The target was small ribosomal subunit protein uS15 from Ureaplasma urealyticum serovar 10.

Target sequence: MAVSKQQKHDLTVKFGGSASNTGKTEVQVAILSAEIDSLTTHMIENKKDKASKRGLYKKVAQRKKLLSYLQRVDIERYRALIKELNLRG

Starting minibinder sequence: SAATRIIYLLDELVSESEDMTAAEYRREARRLIKEFTEEHNLEDSREALEDFAEFIVEDMEEKEAAQ

Here is the predicted structure of the unmutated complex.
Amino acid sequence: MAVSKQQKHDLTVKFGGSASNTGKTEVQVAILSAEIDSLTTHMIENKKDKASKRGLYKKVAQRKKLLSYLQRVDIERYRALIKELNLRG
Amino acid sequence: SAATRIIYLLDELVSESEDMTAAEYRREARRLIKEFTEEHNLEDSREALEDFAEFIVEDMEEKEAAQ
């Protein structure tokens, strides 16, 4: 299942503190993490769908880029985010 | 999920591969995929995971060519 608008809204509130804080790095990483989980499940179930594998790779690369940015500019927020993402399972 | 874990492990291997060539990464990624899929009963997904890893290889080859 793709990540719904409601899921994105809920993640924005959780990681951004309000539904409007969609540009916060932690929010973007959280949404990407959910999208990666969804696309990975899709890839395993639909092994011949090459377009979805490319999309999965792009999201992983985007998430890594944002995490690297956060680590560079605010190591304490980076560490807190990594801890929260690991607790997601 | 186990499958999501291997996706992140393949990406993390890039970070550990600062001294690896793209060819060396490909070998290590395929070894990791083989071991992981055997351990977690995901053998049917091996080719899909190898296809995913090839996008990482392509990026590494592109950076090598730019040097």
């Amino acid at each position: 299942m793709a990540v719904s608008k409601q899921q994105k809204h809920d993640l924005t509130v959780k990681f951004g503190g309000s539904a409007s804080n969609t540009g916060k790095t932690e929010v973007q990483v959280a949404i990407l993490s959910a999208e990666i989980d969804s696309l990975t499940t899709h890839m395993i179930e639909n092994k011949k769908d090459k377009a979805s594998k490319r999309g999965l790779y792009k999201k992983v690369a985007q998430r890594k880029k944002l995490l690297s940015y956060l680590q560079r500019v605010d190591i304490e927020r980076y560490r807190a985010l990594i801890k929260e993402l690991n607790l997601r399972g | 999920s186990a499958a999501t874990r291997i996706i992140y492990l393949l990406d993390e291997l890039v970070s550990e591969s600062e001294d690896m060539t793209a060819a060396e990464y490909r070998r290590e990624a395929r070894r990791l995929i083989k071991e992981f899929t055997e351990e977690h009963n995901l053998e049917d997904s091996r080719e899909a995971l190898e296809d995913f890893a090839e996008f990482i290889v392509e990026d590494m080859e592109e950076k090598e060519a730019a040097q």

All structures and binding outcomes described here came from computation, not experiment.

## Candidate 1

Mutating L to F at position 49, in binder helix 3, was predicted to boost binding. Leucine had packed against target M43, whereas phenylalanine also reached I44, probably covering more of this hydrophobic patch. The candidate became the incumbent.

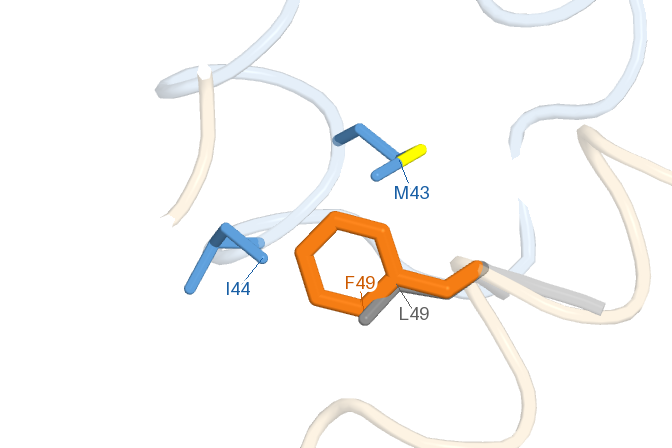
L to F at position 49 beside target M43 and I44, with the old side chain gray, the new one orange and target residues blue. Here and below, any dashes link polar atoms that lie close in one sampled model; the text follows the consensus of the predictions, so the two can differ.

## Candidate 2

F to K at position 55, in helix 3, gave a predicted loss and was discarded. Phenylalanine had lain against target K53, R54 and Y57, but lysine kept only Y57, and binder D51 lost its salt bridge to K53. A positive charge probably suited this basic surface poorly.

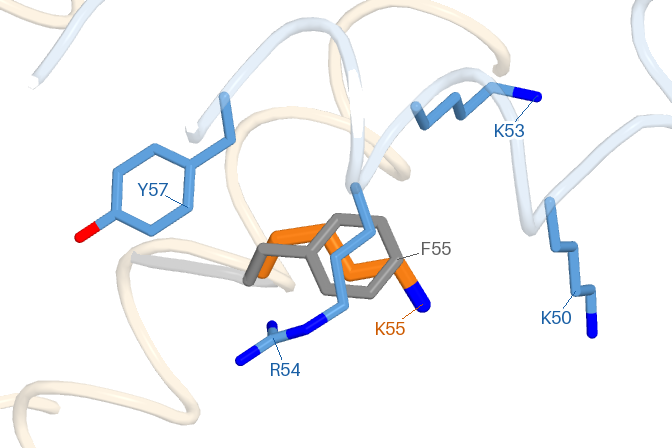
F to K at position 55, with target K53, R54 and Y57.

## Candidate 3

Three mutations, D to I at position 11, D to P at 44 and D to E at 59, were together predicted to diminish binding. In helix 1, I11 packed against target Y57 and V60 but gave up the salt bridge and backbone hydrogen bond to K64. In helix 3, P44 made no lasting contact, and E59 traded a hydrogen bond with target Y57 for a salt bridge with R54. The new contacts apparently did not compensate, and the incumbent stayed.

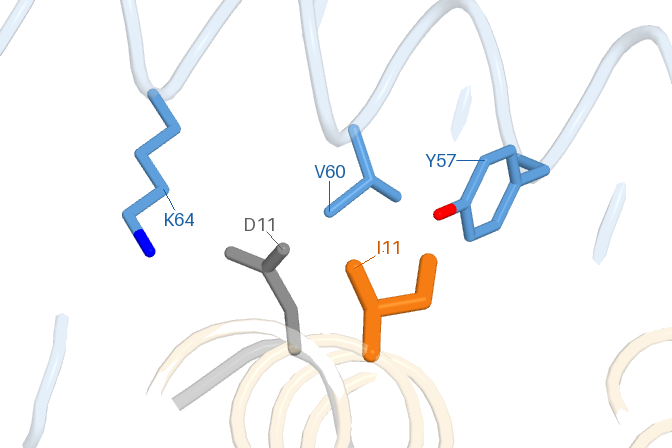
D to I at position 11, with target Y57, V60 and K64.

## Candidate 4

Combining I to F at position 7, A to Q at 48, F to W at 49 and F to D at 55 produced a large predicted loss. No reliable bound arrangement emerged. The original residues had all made packing contacts, including binder I7 with target L56, so crowding and a lost ring at 55 were both plausible causes. The set was dropped.

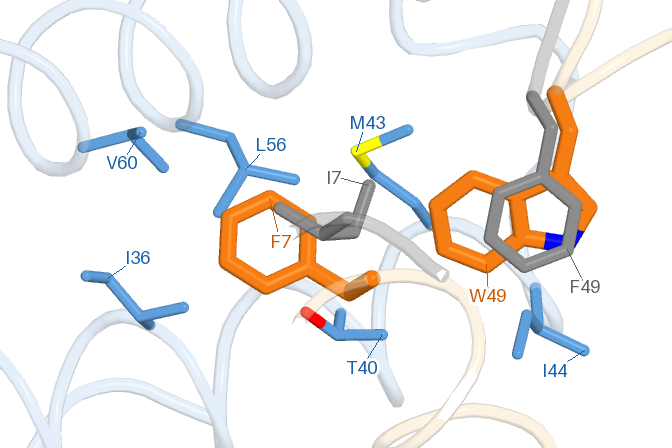
I to F at position 7 and F to W at 49, with target M43, I44 and L56.

## Candidate 5

S to E at position 15, D to W at 44, F to D at 55 and I to T at 56 were predicted to diminish binding sharply. E15 and D55 formed salt bridges with target K64 and K53, and W44 met target I44. However, position 55 stopped packing against K53 and R54, and T56 only grazed Y57. Charge pairing seemed a poor substitute for nonpolar contact there, and the incumbent was retained.

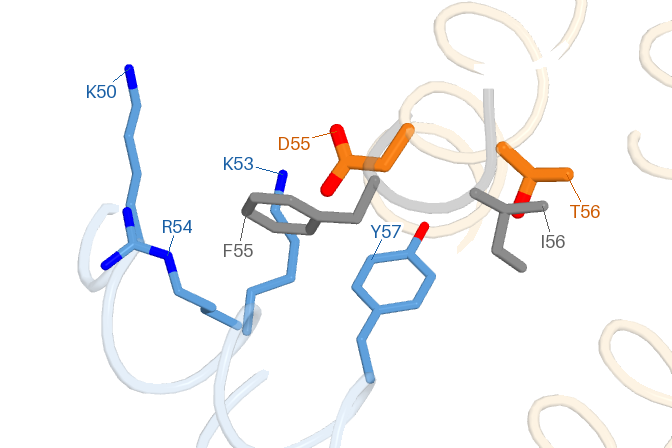
F to D at position 55 and I to T at 56, with target K53, R54 and Y57.

## Candidate 6

A predicted loss followed A to V at position 48, F to H at 49, F to Y at 55 and D to N at 59, all in helix 3. V48 reached target I44, but the more polar H49 left both M43 and I44. Y55 retained only target Y57, with which N59 no longer hydrogen-bonded. None was kept.

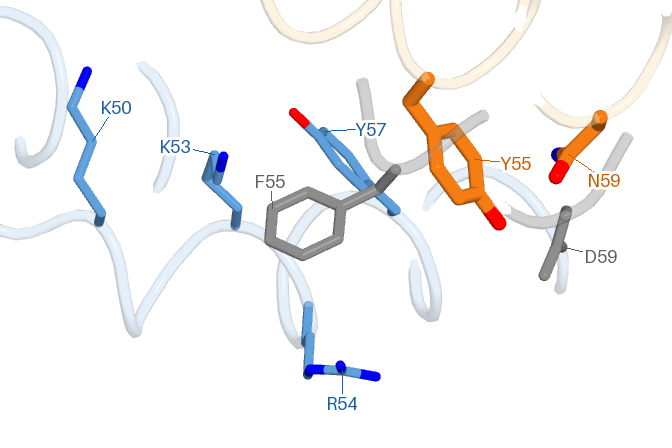
F to Y at position 55 and D to N at 59, with target K53, R54 and Y57.

## Candidate 7

I to A at position 6, S to D at 15 and A to S at 48 yielded a predicted gain. In helix 1, D15 replaced a hydrogen bond to target K64 with a salt bridge, and binder I7 gained contact with M43. S48 kept target M43 but released K47, while position 6 remained outside the interface. The charge pair may have helped, although it was not tested alone. All three entered the incumbent.

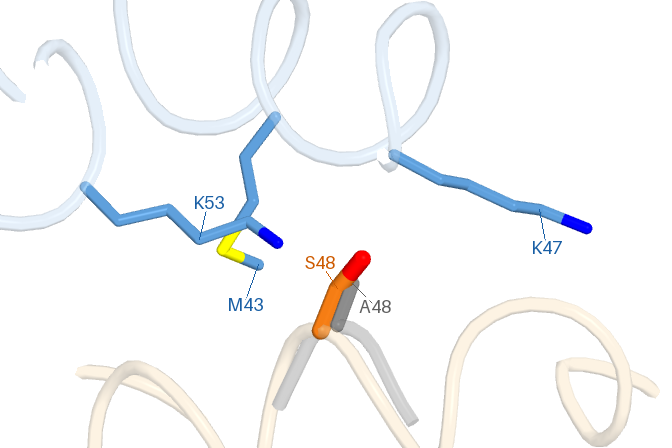
A to S at position 48, with target M43 and K47.

## Candidate 8

With V to I at position 14, D to S at 44, F to T at 49 and I to P at 56, predicted binding fell steeply. The complex could not be modelled with confidence. Threonine removed the ring that had covered target M43 and I44, and proline may have distorted helix 3 where I56 had met target Y57. The incumbent stood.

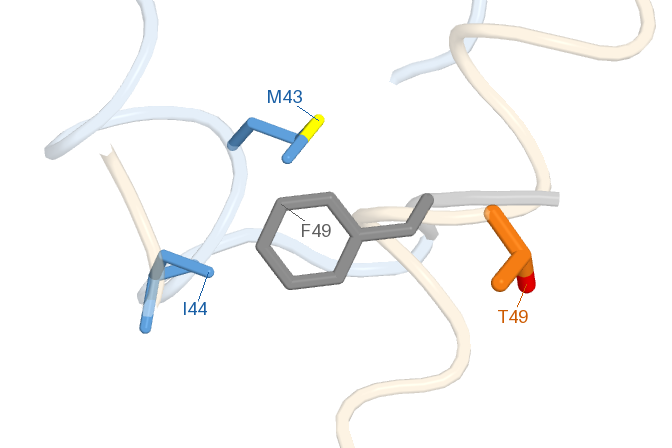
F to T at position 49, overlaid on the incumbent's pose, with target M43 and I44.

## Candidate 9

A to P at position 3 left predicted binding essentially unchanged. Both residues packed against target I44, and binder I7 additionally touched T40. Proline is often tolerated in a helix's first turn, which may explain the neutral result. It was not adopted here.

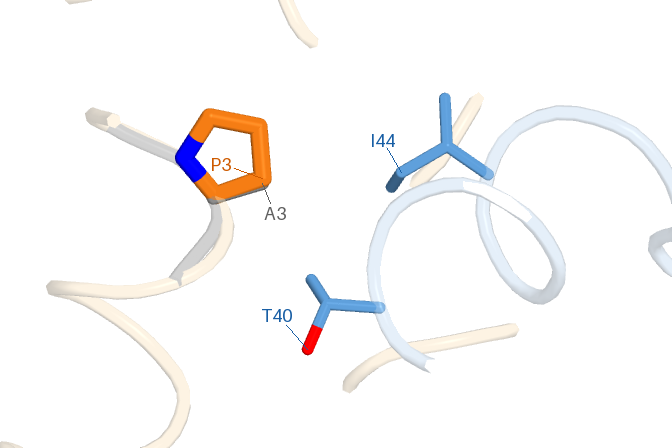
A to P at position 3, with target T40 and I44.

## Candidate 10

A to E at position 3, F to S at 52 and D to N at 59 were predicted to diminish binding greatly. No dependable complex was obtained. Binder F52, in helix 3, had rested against target L56, Y57 and V60, a surface serine could hardly cover, while glutamate brought charge toward hydrophobic I44. The cause remained unresolved, and the candidate was rejected.

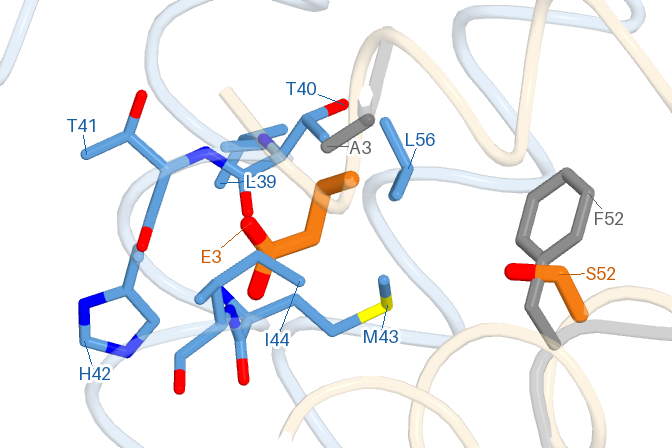
F to S at position 52 and A to E at 3, overlaid on the incumbent's pose, with target M43, I44 and L56.

## Candidate 11

Y to F at position 8, V to A at 14 and F to M at 49 brought a large predicted loss. The binder's placement became uncertain. Y8, in helix 1, had packed against target I36 and R63 and hydrogen-bonded to R63. Losing its hydroxyl may have mattered, as may losing the ring at 49; V14 had only brushed target K64. Nothing carried forward.

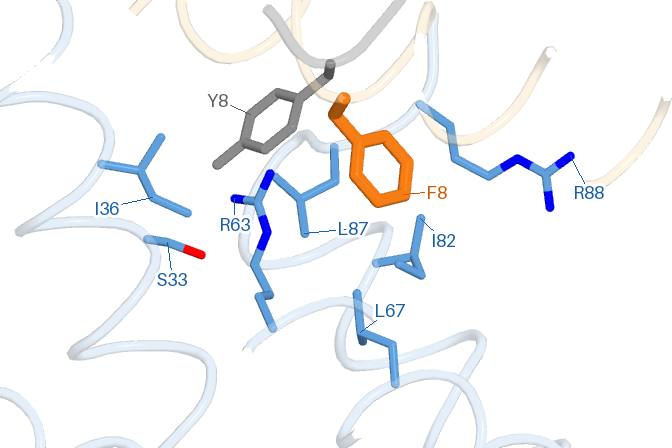
Y to F at position 8, with target I36 and R63.

## Candidate 12

Alone, F to V at position 49 was predicted to diminish binding severely. Valine lost target I44 and scarcely reached M43. Binder S45, S48 and F52 picked up contacts with this patch, but D51 lost its salt bridge to target K53. Hydrophobicity without sufficient reach appeared inadequate, and F49 stayed.

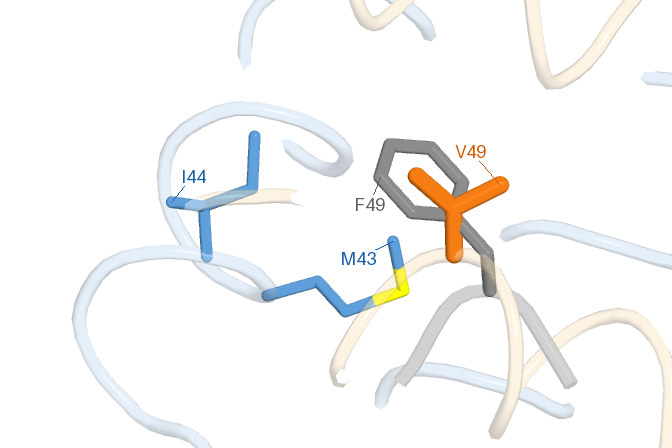
F to V at position 49, with target M43 and I44.

## Candidate 13

A to P at position 3, E to Q at 16, F to I at 55 and K to R at 63 were jointly predicted to boost binding. I55 preserved packing against target K53, R54 and Y57, so an aromatic ring appeared unnecessary. Binder E58 gained a salt bridge to R54, and I7 reached target T40. P3 still met target I44, while binder Q16 and R63 made no persistent contact. No single mutation could be credited, and all four joined the incumbent.

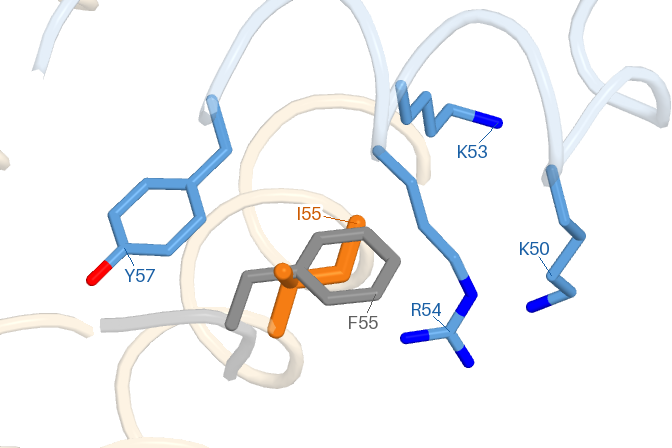
F to I at position 55, with target K53, R54 and Y57.

## Candidate 14

P to T at position 3, S to A at 48 and I to P at 55 caused a large predicted loss. No convincing binding mode remained. Proline within helix 3 probably disturbed the backbone facing target K53, R54 and Y57, whereas alanine at 48 had been tolerated earlier. The incumbent was kept.

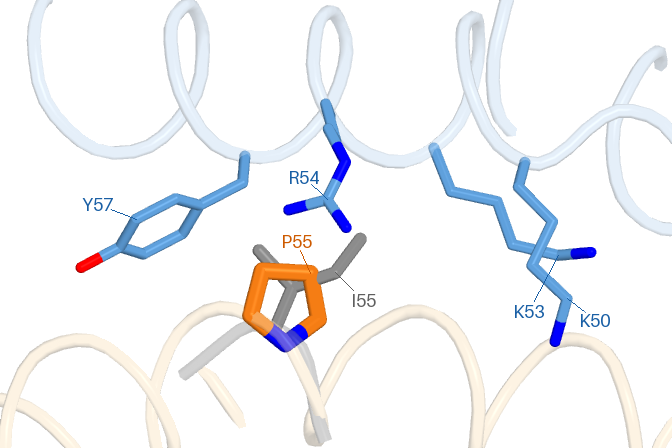
I to P at position 55, overlaid on the incumbent's pose, with target K53, R54 and Y57.

## Candidate 15

Predicted binding dropped markedly with I to V at position 7, F to D at 49 and I to V at 55. The binder could not be placed reliably. I7 had spanned target T40, M43 and L56, and F49 had covered M43 and I44. Shorter side chains and a carboxylate facing that hydrophobic patch were plausible liabilities. The candidate was discarded.

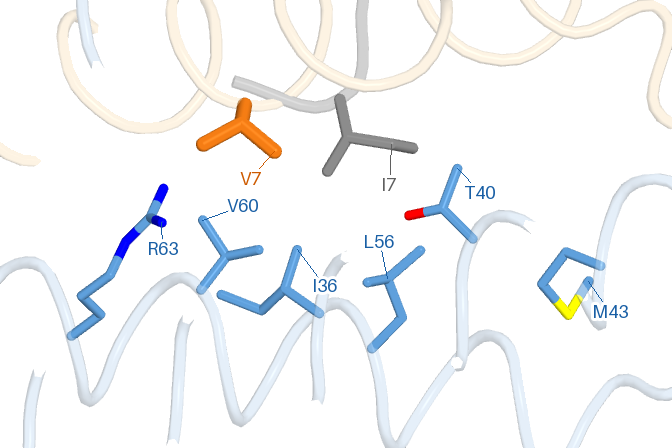
I to V at position 7, with target T40, M43 and L56.

## Candidate 16

Y to M at position 8, D to N at 51 and I to S at 55 were predicted to diminish binding substantially. M8 kept target I36 and gained V60 but lost R63. Neutral N51 touched target K53 without a salt bridge, and S55 retained only Y57. Weakened contacts with these basic target residues probably contributed, and the incumbent remained.

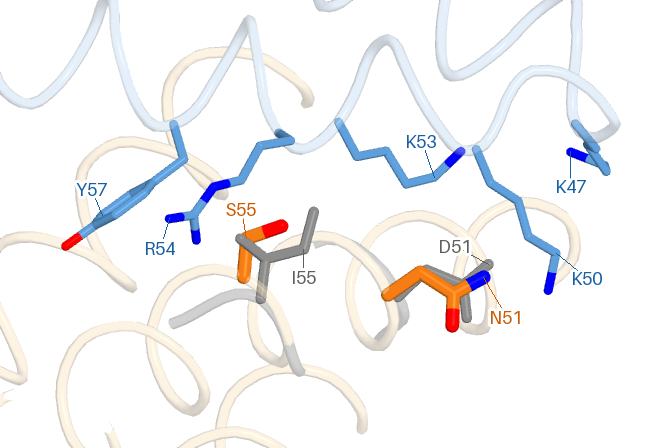
I to S at position 55 and D to N at 51, with target K53, R54 and Y57.

## Candidate 17

D to G at position 11, D to A at 15, S to I at 48 and I to V at 55 led to a large predicted loss. Both salt bridges to target K64 vanished, I48 left M43, and binder F49 lost I44. V55 kept its packing and added target K50, suggesting that the damage lay elsewhere. The set was rejected.

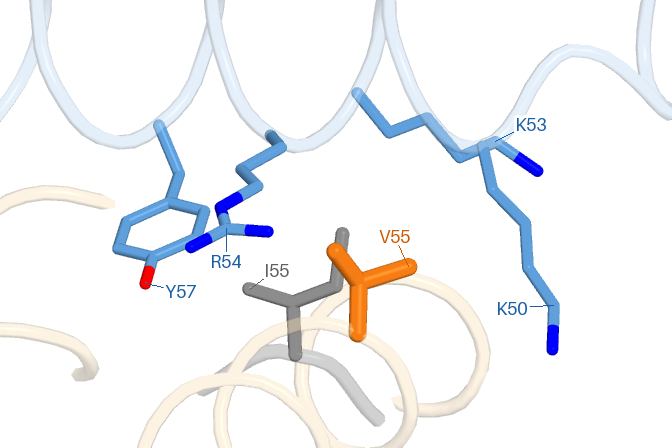
I to V at position 55, with target K50, K53, R54 and Y57.

## Final design and target preferences

Candidate 13 was the best overall, combining its mutations with those of candidates 1 and 7. It had a confidently modelled interface and a large predicted gain over the starting design.

Final sequence: SAPTRAIYLLDELVDQSEDMTAAEYRREARRLIKEFTEEHNLEDSRESFEDFAEIIVEDMEEREAAQ

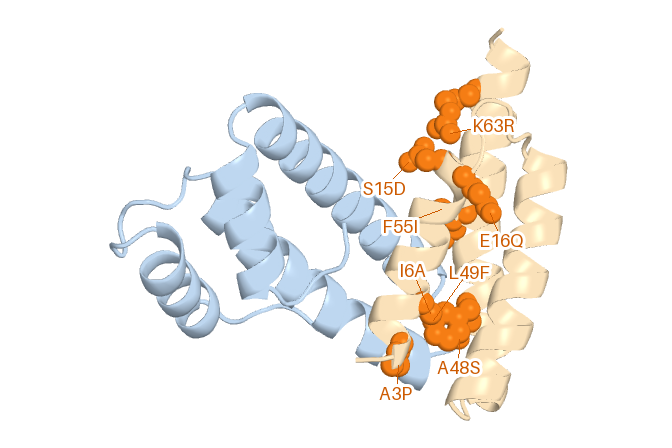
The final complex, with the target pale blue, the binder pale orange and side chains that differ from the start as orange spheres.

The predictions favored a nonpolar center built from binder helices 1 and 3. The clearest preference was F49 against target M43 and I44, where it outperformed leucine and valine. The best design also placed I7 against target T40, M43 and L56, F52 against L56 and Y57, a nonpolar residue at 55 against K53, R54 and Y57, and I56 against Y57.

Around this center, the predictions favored acidic binder residues facing the target's positive charges: D11 and D15 with K64, D51 with K53, and E58 with R54. Hydrogen bonds from binder Y8 to target R63 and from D59 to Y57 completed the pattern. Most of these preferences rested on combined mutations and were therefore less certain.

The predictions argued against small or polar residues at 49 and 52, charge at 55, removal of the acids facing target K64 and K53, and proline in the middle of helix 3.